Target, an ester cyclase from the Terrabacteria group: MEAENAHDFERCIAMFAHPRYEIIATGEVWDGHSGVNALLQENKKGFPDFRFHPESFHHSAEAVIVEGRFTGTHSGNWRGLPPTGRKVDFRLIIVFQFEGEQMVCERTYFDIGTPLRQLGVARDPNSRVGKLATAFNHPVVVGRAMIRSALNR

Starting design, a 92-residue minibinder: GPRSPAVRRLRRLADRVDLADPEAAFALLDAIQAVAAHDPDLTADDIEELIRIVRELERRAEEAAARGGRPVPQRVPVALFYLEMMLEDKRS

The two are predicted to dock like this:
């Protein structure tokens, strides 16, 4: 889990020979150590207390499915959004996919609208909210775009 | 303090589980994680015991595979990851 517990990034990545995170809400795929690490570090920067709270587990031959909640306080800069002091608390499902005994993918499912409403971000997908929704679900790509935009100002 | 009754039950189930039955093994992992996630009164010692149970299941599955038996996937990396995080939380 990417920002599942802010203090465990190295342990999360170590569960994979080749890290791969899929964010279903946006179709995002983060492949490789650098992509996944950038995702985790950006979330840690914006939400230093970011924490996953597992609630139920479903183990199978192909996957482990974990239901739970993410919580955090927006107390740092996150994808170009200065700290708002607002809290997020939203439900998600995480699927850990296996081939044999090797973990090959972490895939997340959640309602992107929930954390965006909690942060007070607007609801129009063609507005700044649409750009921030993309940033939340495509942190490496959007992080690079926001840096380029800031440099062109 | 005294060992949680739920953890003692899980130990007994683990000692008896048929690792050739993957559904039974998966259900046991589900139950272990559910107890860890939902019982706020578990001590660090209780969580350490849950970790020992899971590692012993892993070892038994590896030994069976080494003897030429059919390996049963145990999916323990996810279970251990969350149990270790919960243990660290109890100690912090």
């Amino acid at each position: 889990m990417e920002a599942e517990n802010a203090h465990d990034f190295e342990r999360c990545i170590a569960m994979f020979a080749h890290p791969r995170y899929e964010i279903i809400a946006t179709g995002e795929v983060w492949d490789g150590h650098s992509g996944v690490n950038a995702l985790l570090q950006e979330n840690k920067k914006g939400f230093p207390d970011f924490r996953f709270h597992p609630e139920s587990f479903h183990h199978s031959a192909e996957a482990v499915i974990v239901e739970g909640r993410f919580t955090g306080t927006h107390s740092g800069n996150w994808r170009g959004l200065p700290p708002t002091g607002r809290k997020v608390d939203f439900r998600l499902i995480i699927v850990f996919q296996f081939e044999g005994e090797q973990m090959v993918c972490e895939r997340t499912y959640f309602d992107i609208g929930t954390p965006l409403r909690q942060l007070g971000v607007a609801r129009d997908p063609n507005s700044r909210v649409g750009k921030l929704a993309t940033a939340f679900n495509h942190p490496v790509v959007v992080g690079r775009a926001m840096i380029r935009s800031a440099l062109n100002r | 303090g005294p060992r949680s009754p739920a953890v003692r039950r899980l130990r007994r189930l683990a000692d008896r589980v048929d690792l050739a039955d993957p559904e039974a093994a998966f259900a046991l992992l589900d139950a272990i994680q559910a107890v860890a996630a939902h019982d706020p009164d578990l001590t660090a010692d209780d969580i350490e015991e849950l970790i020992r149970i899971v590692r012993e299941l892993e070892r038994r599955a590896e030994e069976a595979a080494a003897r030429g038996g059919r390996p049963v996937p145990q999916r323990v990396p996810v279970a251990l990851f969350y149990l270790e995080m919960m243990l660290e939380d109890k100690r912090s």

The site on the target spans a helix bearing Asp8, Arg11, Cys12 and Met15, and strands bearing His59 and the hydrophobic Phe52, Phe57, Val64, Phe96 and Phe98. The binder's second helix lies along target residues 55 to 61, while its fourth meets both the helix and the strands. All structures and binding effects described here are computed predictions, not measurements.

## Positions 78 and 89

What do V78F and D89Q do in the binder's fourth helix?

Together they are predicted to destabilize the complex. Phe78 keeps valine's contacts with target Val64 and Phe96 and adds Phe57, Val66 and Met103. Gln89 still touches target Arg51 but, being neutral, loses the salt bridge. Crowding or the lost charge pair could be responsible.

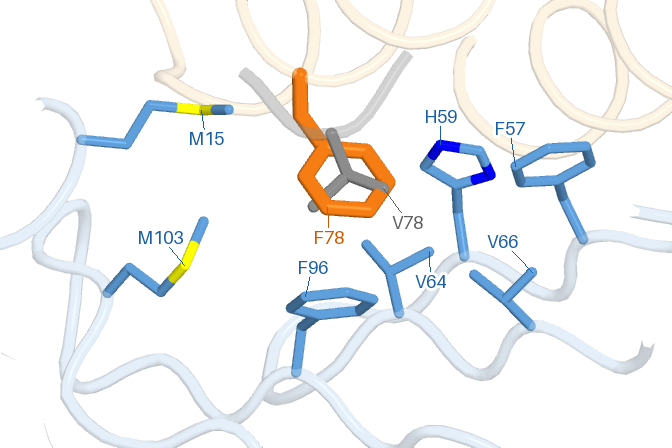
V78F, with the old side chain gray, the new one orange, and target residues including Phe57, Val64 and Phe96 blue. Only one of the repeated predictions is pictured each time, with dashes for its possible hydrogen bonds; the description keeps to bonds found in a majority of the models.

## Position 81

How does F81I fare alone?

It scores below the starting design. Phe81, in the fourth helix, rests against target Asp8, Arg11, Cys12 and Met15. With the smaller, branched isoleucine, the binder cannot be placed reliably, suggesting that the ring helps seat this version of it.

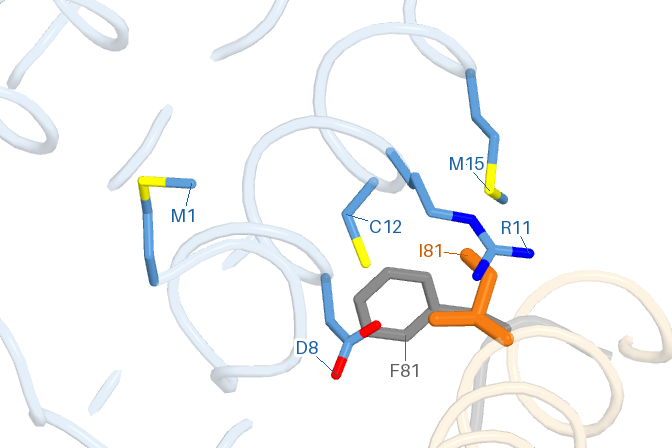
F81I beside target Asp8, Arg11, Cys12 and Met15.

## Positions 30 and 75

What follows from D30S with R75P?

The modelled interaction gets much weaker, and the binding geometry becomes uncertain. Binder Asp30 normally hydrogen-bonds to target His59, and binder Arg75 to the target backbone at Ser60, Ala61 and Gly100. Serine may be too short to substitute, and proline has no hydrogen-bond donor.

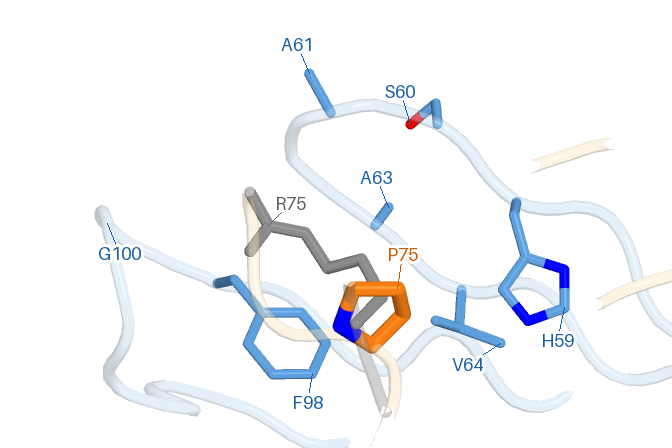
R75P near target Ser60, Ala61, Phe98 and Gly100.

## Positions 26 and 89

How does F26M combine with D89E?

This variant is expected to be a far weaker binder, with no dependable placement. It removes a second-helix ring lying against target His59, Ser60 and Ala61, and lengthens the acid paired with target Arg51. Both swaps keep the general chemistry, so shape or reach may matter.

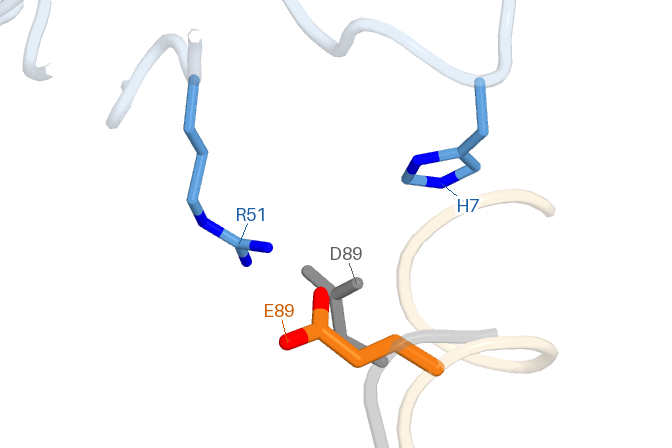
D89E, laid onto the earlier design's pose, with target His7 and Arg51.

## Positions 75 and 82

What is the effect of R75V plus Y82W?

The predicted effect is negative. Val75 still touches target His59, Val64 and Phe98, but gives up arginine's hydrogen bonds and its salt bridge to target Glu101. Trp82 meets the same hydrophobic patch as tyrosine, while binder Val78 loses target Phe96. Lost polar anchoring and added bulk are both plausible causes.

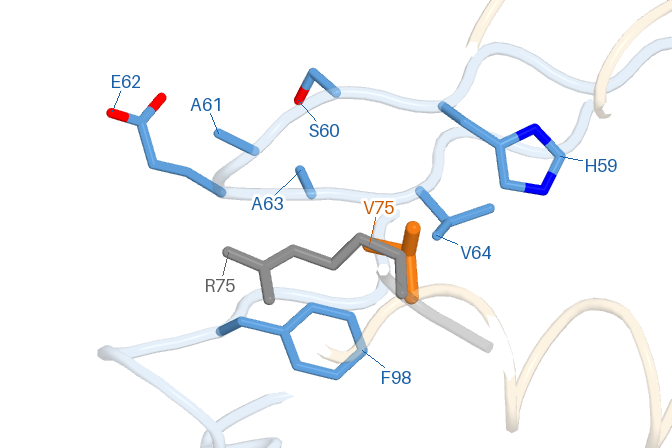
R75V among target His59, Val64 and Phe98.

## Positions 33 and 81

Where do Q33L and F81Q leave the design?

They put it far below the starting design in score, without a well-defined complex. Gln33, in the second helix, originally touches target Phe57. Replacing Phe81 with a polar amide probably reduces hydrophobic contact with the target helix, though the two effects cannot be separated.

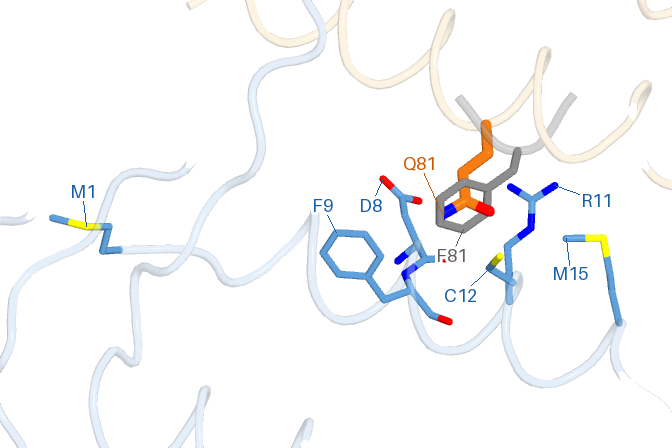
F81Q facing target Asp8, Phe9, Cys12 and Met15.

## Position 75

What does R75Q do by itself?

It is predicted to stabilize the complex and becomes the running best. Gln75 keeps hydrogen bonds to the target backbone at Ser60 and Ala61, though its links to target Gly100 and Glu101 go. Binder Gln74 now bonds to the backbone of target Met103, and binder Met85 and Met86 reach target Phe52 and Phe57, respectively. The shorter donor may let the fourth helix settle more closely.

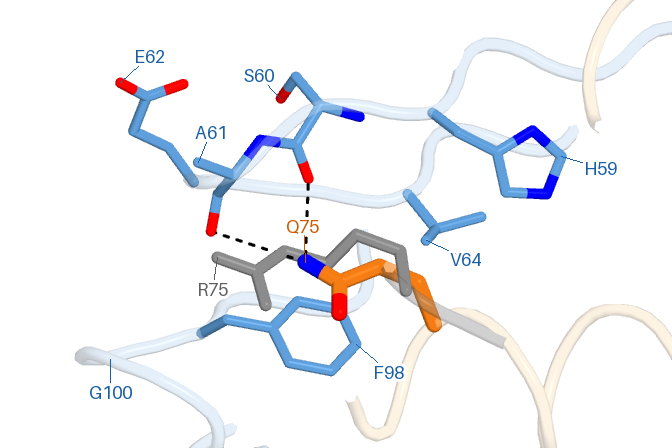
R75Q with target Ser60, Ala61, Val64 and Phe98.

## Positions 29 and 75

What if L29H accompanies Q75R?

The variant scores below the running best. His29, in the second helix, touches target His59 as leucine does. Arg75 regains its bond to target Gly100, but binder Gln74 loses target Phe98 and Met103. Undoing the previous swap could account for the drop, so this says little about histidine.

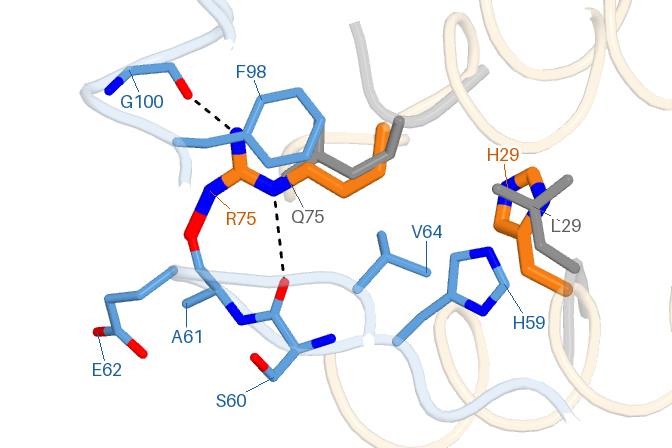
Q75R and L29H, with target His59, Ala61, Phe98 and Gly100.

## Positions 73 and 86

How does the binder respond to P73N and M86Y?

Its modelled interaction gets far weaker, leaving its position unresolved. Pro73, in the loop before the fourth helix, only grazes target Glu101, while binder Met86 lies against target Pro54 and Phe57. Asparagine might loosen the loop, or a rigid tyrosine ring might not fit where flexible methionine does.

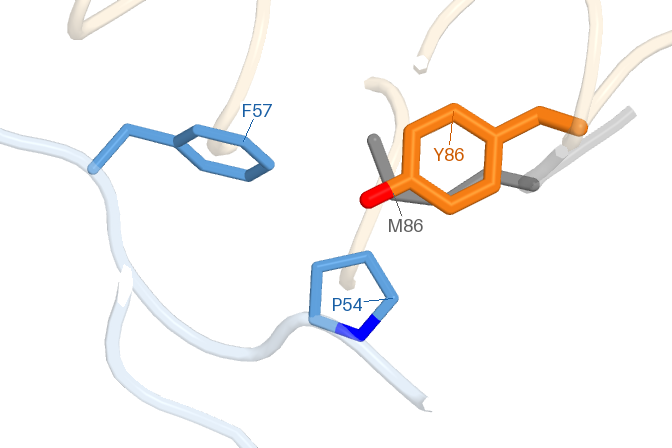
M86Y beside target Pro54 and Phe57.

## Positions 26 and 78

What comes of F26R with V78W?

The predicted effect is strongly negative, and no trustworthy arrangement emerges. Arginine puts a charge where binder Phe26 meets target His59 through Ala61, and tryptophan adds bulk beside target Phe96. As with V78F, crowding is possible, but neither enlargement is tested alone.

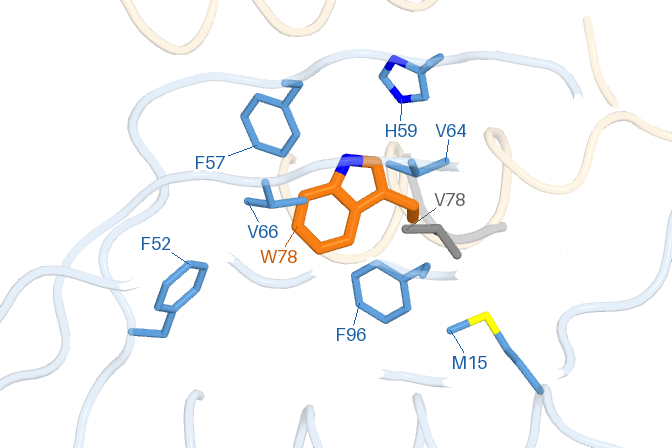
V78W, laid onto the earlier design's pose, among target Phe57, Val64, Val66 and Phe96.

## Position 37

What does A37M change in the second helix?

It yields what is expected to be a weaker binder. Alanine scarcely reaches the target, whereas methionine lies along target Pro54 through Phe57. Meanwhile, binder Tyr82 and Met86 lose target Pro54, and binder Met85 loses target Phe52. The longer side chain seems to compete with the fourth helix for this surface.

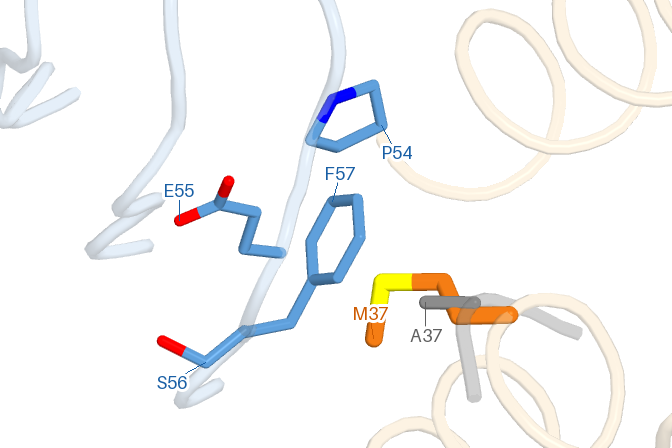
A37M along target Pro54, Glu55, Ser56 and Phe57.

## Positions 26 and 77

How do F26H and P77E compare with the running best?

They score far below it, with no clear docking geometry. Histidine makes the ring beside target His59 smaller and more polar. Glutamate puts a charge where Pro77, in the fourth helix, touches target Met15. Either could spoil a nonpolar contact.

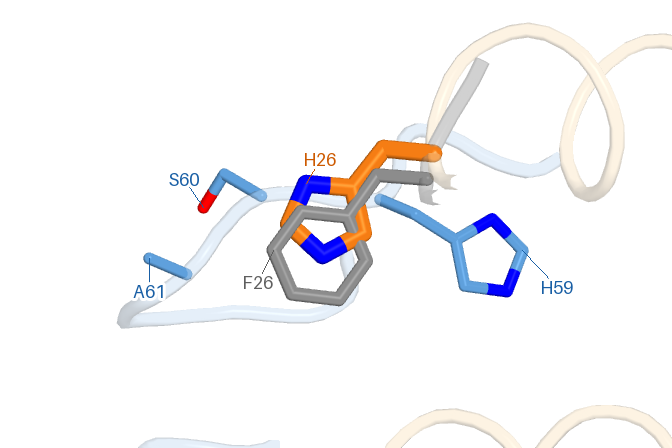
F26H next to target His59, Ser60 and Ala61.

## Positions 30 and 70

What happens with D30E and R70E?

The pair is predicted to destabilize the complex greatly. The longer Glu30 keeps the hydrogen bond to the backbone of target His59 but loses the one to its side chain. In the binder's loop, Arg70 brushes target Glu101, while Glu70 has no lasting partner. Charge repulsion may contribute, but these modest contact changes hardly explain so large a drop.

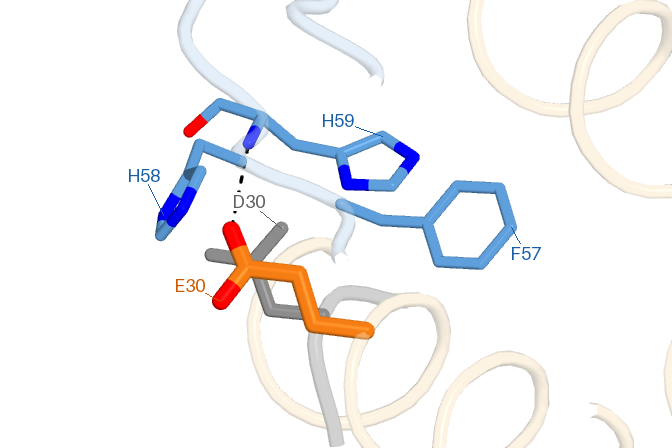
D30E with target Phe57, His58 and His59.

## Position 74

How does Q74R affect the complex?

The modelled interaction gets weaker. At the start of the fourth helix, Gln74 hydrogen-bonds to the target backbone at Met15 and Met103. Arginine stays against target Phe98 but bonds to the backbone of target Glu101 instead. An amide, able to both donate and accept, appears better suited to bridging the target's helix and strand.

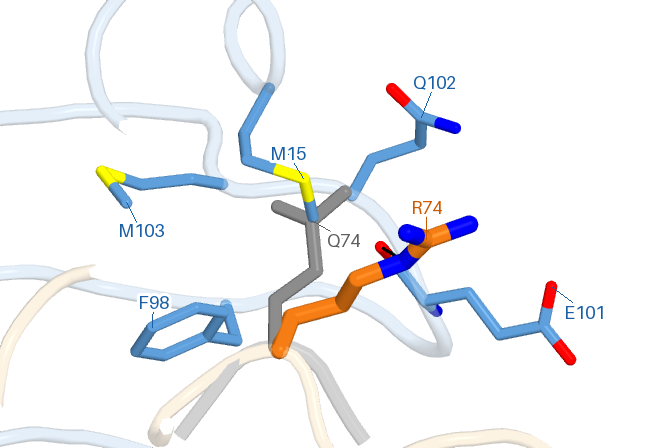
Q74R among target Met15, Phe98, Glu101 and Met103.

## Positions 58 and 75

What results from pairing E58R with Q75R?

The predicted effect is positive, making this the running best. In the third helix, Glu58 has no consistent target contact, whereas Arg58 approaches target Arg11, a like charge that does not explain the gain. Binder Arg75 keeps the bonds to the target backbone at Ser60 and Ala61. The binder also shifts, its Phe26 leaving target Ser60 and Ala61 for Phe57.

With Arg75 restored, only E58R separates this variant from the starting design, so its advantage over the start belongs to that swap.

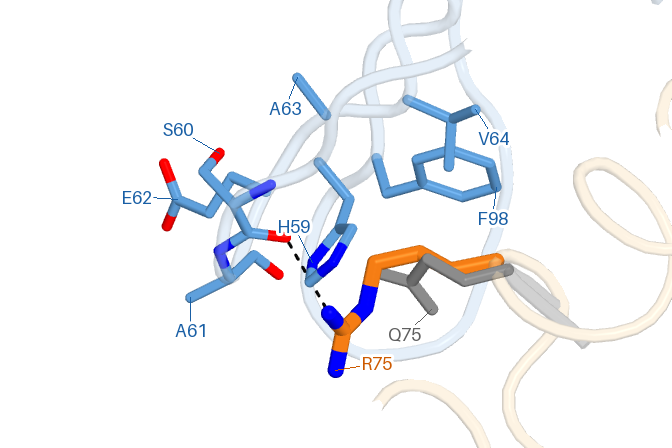
Q75R beside target Ser60, Ala61, Val64 and Phe98.

## Position 30

What does D30M do in this setting?

It scores below the running best. Methionine touches target Phe57 and His59 but loses aspartate's hydrogen bond to the histidine. Along with the variants carrying serine or glutamate here, this suggests that aspartate's length and polarity both suit target His59.

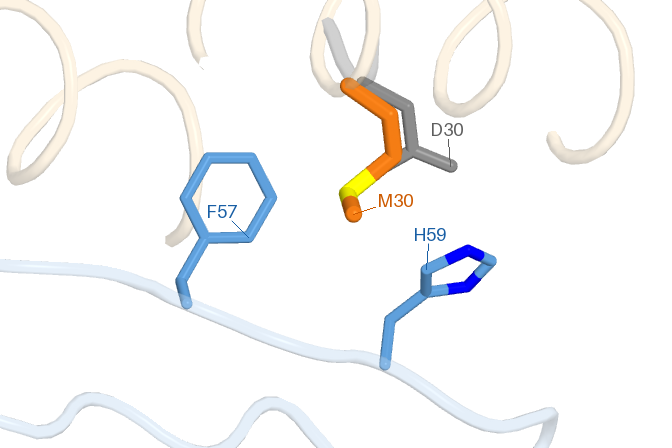
D30M against target Phe57 and His59.

## Positions 29 and 81

How do L29H and F81I behave together?

The variant is expected to be a stronger binder, and both swaps are kept. His29 rests against target Phe57, which leucine only skims in the shifted arrangement. Ile81 retains target Asp8 and Cys12 but loses Phe9. Binder Arg58 gains a salt bridge to target Asp8, and binder Phe26 moves from target Phe57 to Val64.

Both swaps appear in earlier, lower-scoring variants that lack Arg58. Perhaps the smaller isoleucine now makes room for the salt bridge, but neither swap can be credited alone.

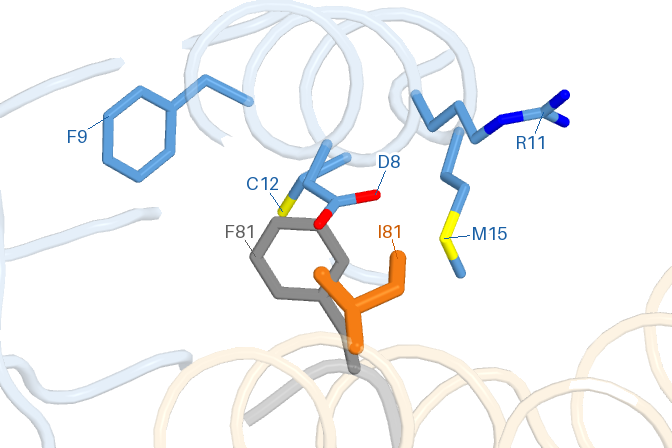
F81I with target Asp8, Phe9, Arg11 and Cys12.

## The resulting design

The best design overall carries L29H, E58R and F81I, scores far above the start and has a confidently predicted interface.

Its sequence: GPRSPAVRRLRRLADRVDLADPEAAFALHDAIQAVAAHDPDLTADDIEELIRIVRELRRRAEEAAARGGRPVPQRVPVALIYLEMMLEDKRS

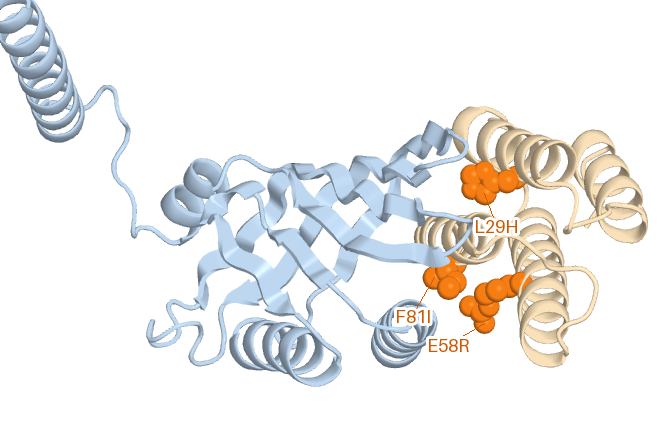
The whole final complex, with the target pale blue, the binder pale orange and the side chains changed by L29H, E58R and F81I as orange spheres.

## What this target wants

The predictions favor a hydrophobic face on the binder's fourth helix. Tyr82 sits among target Phe52, Pro54, Phe57, Val66 and Phe96, supported by compact Pro77 and Val78 near target Met15 and flexible Met85 and Met86 near target Pro54.

Around that face, they favor polar groups of suitable reach: Asp30 for target His59, Gln74 for the target backbone, arginine or glutamine at 75 for the backbone at target Ala61, and Asp89 for target Arg51. Arg58 is favored too, and pairs with target Asp8 once His29 and Ile81 are present. Those two residues score well only as a pair in the Arg58 design.

The predictions argue against methionine at binder positions 30 or 37, arginine at 74, and Ile81 alone in the starting design. Less certainly, because the evidence comes from paired swaps, they also disfavor replacing Phe26 or Asp89, putting a large ring at 78, and removing the hydrogen-bond donor at 75.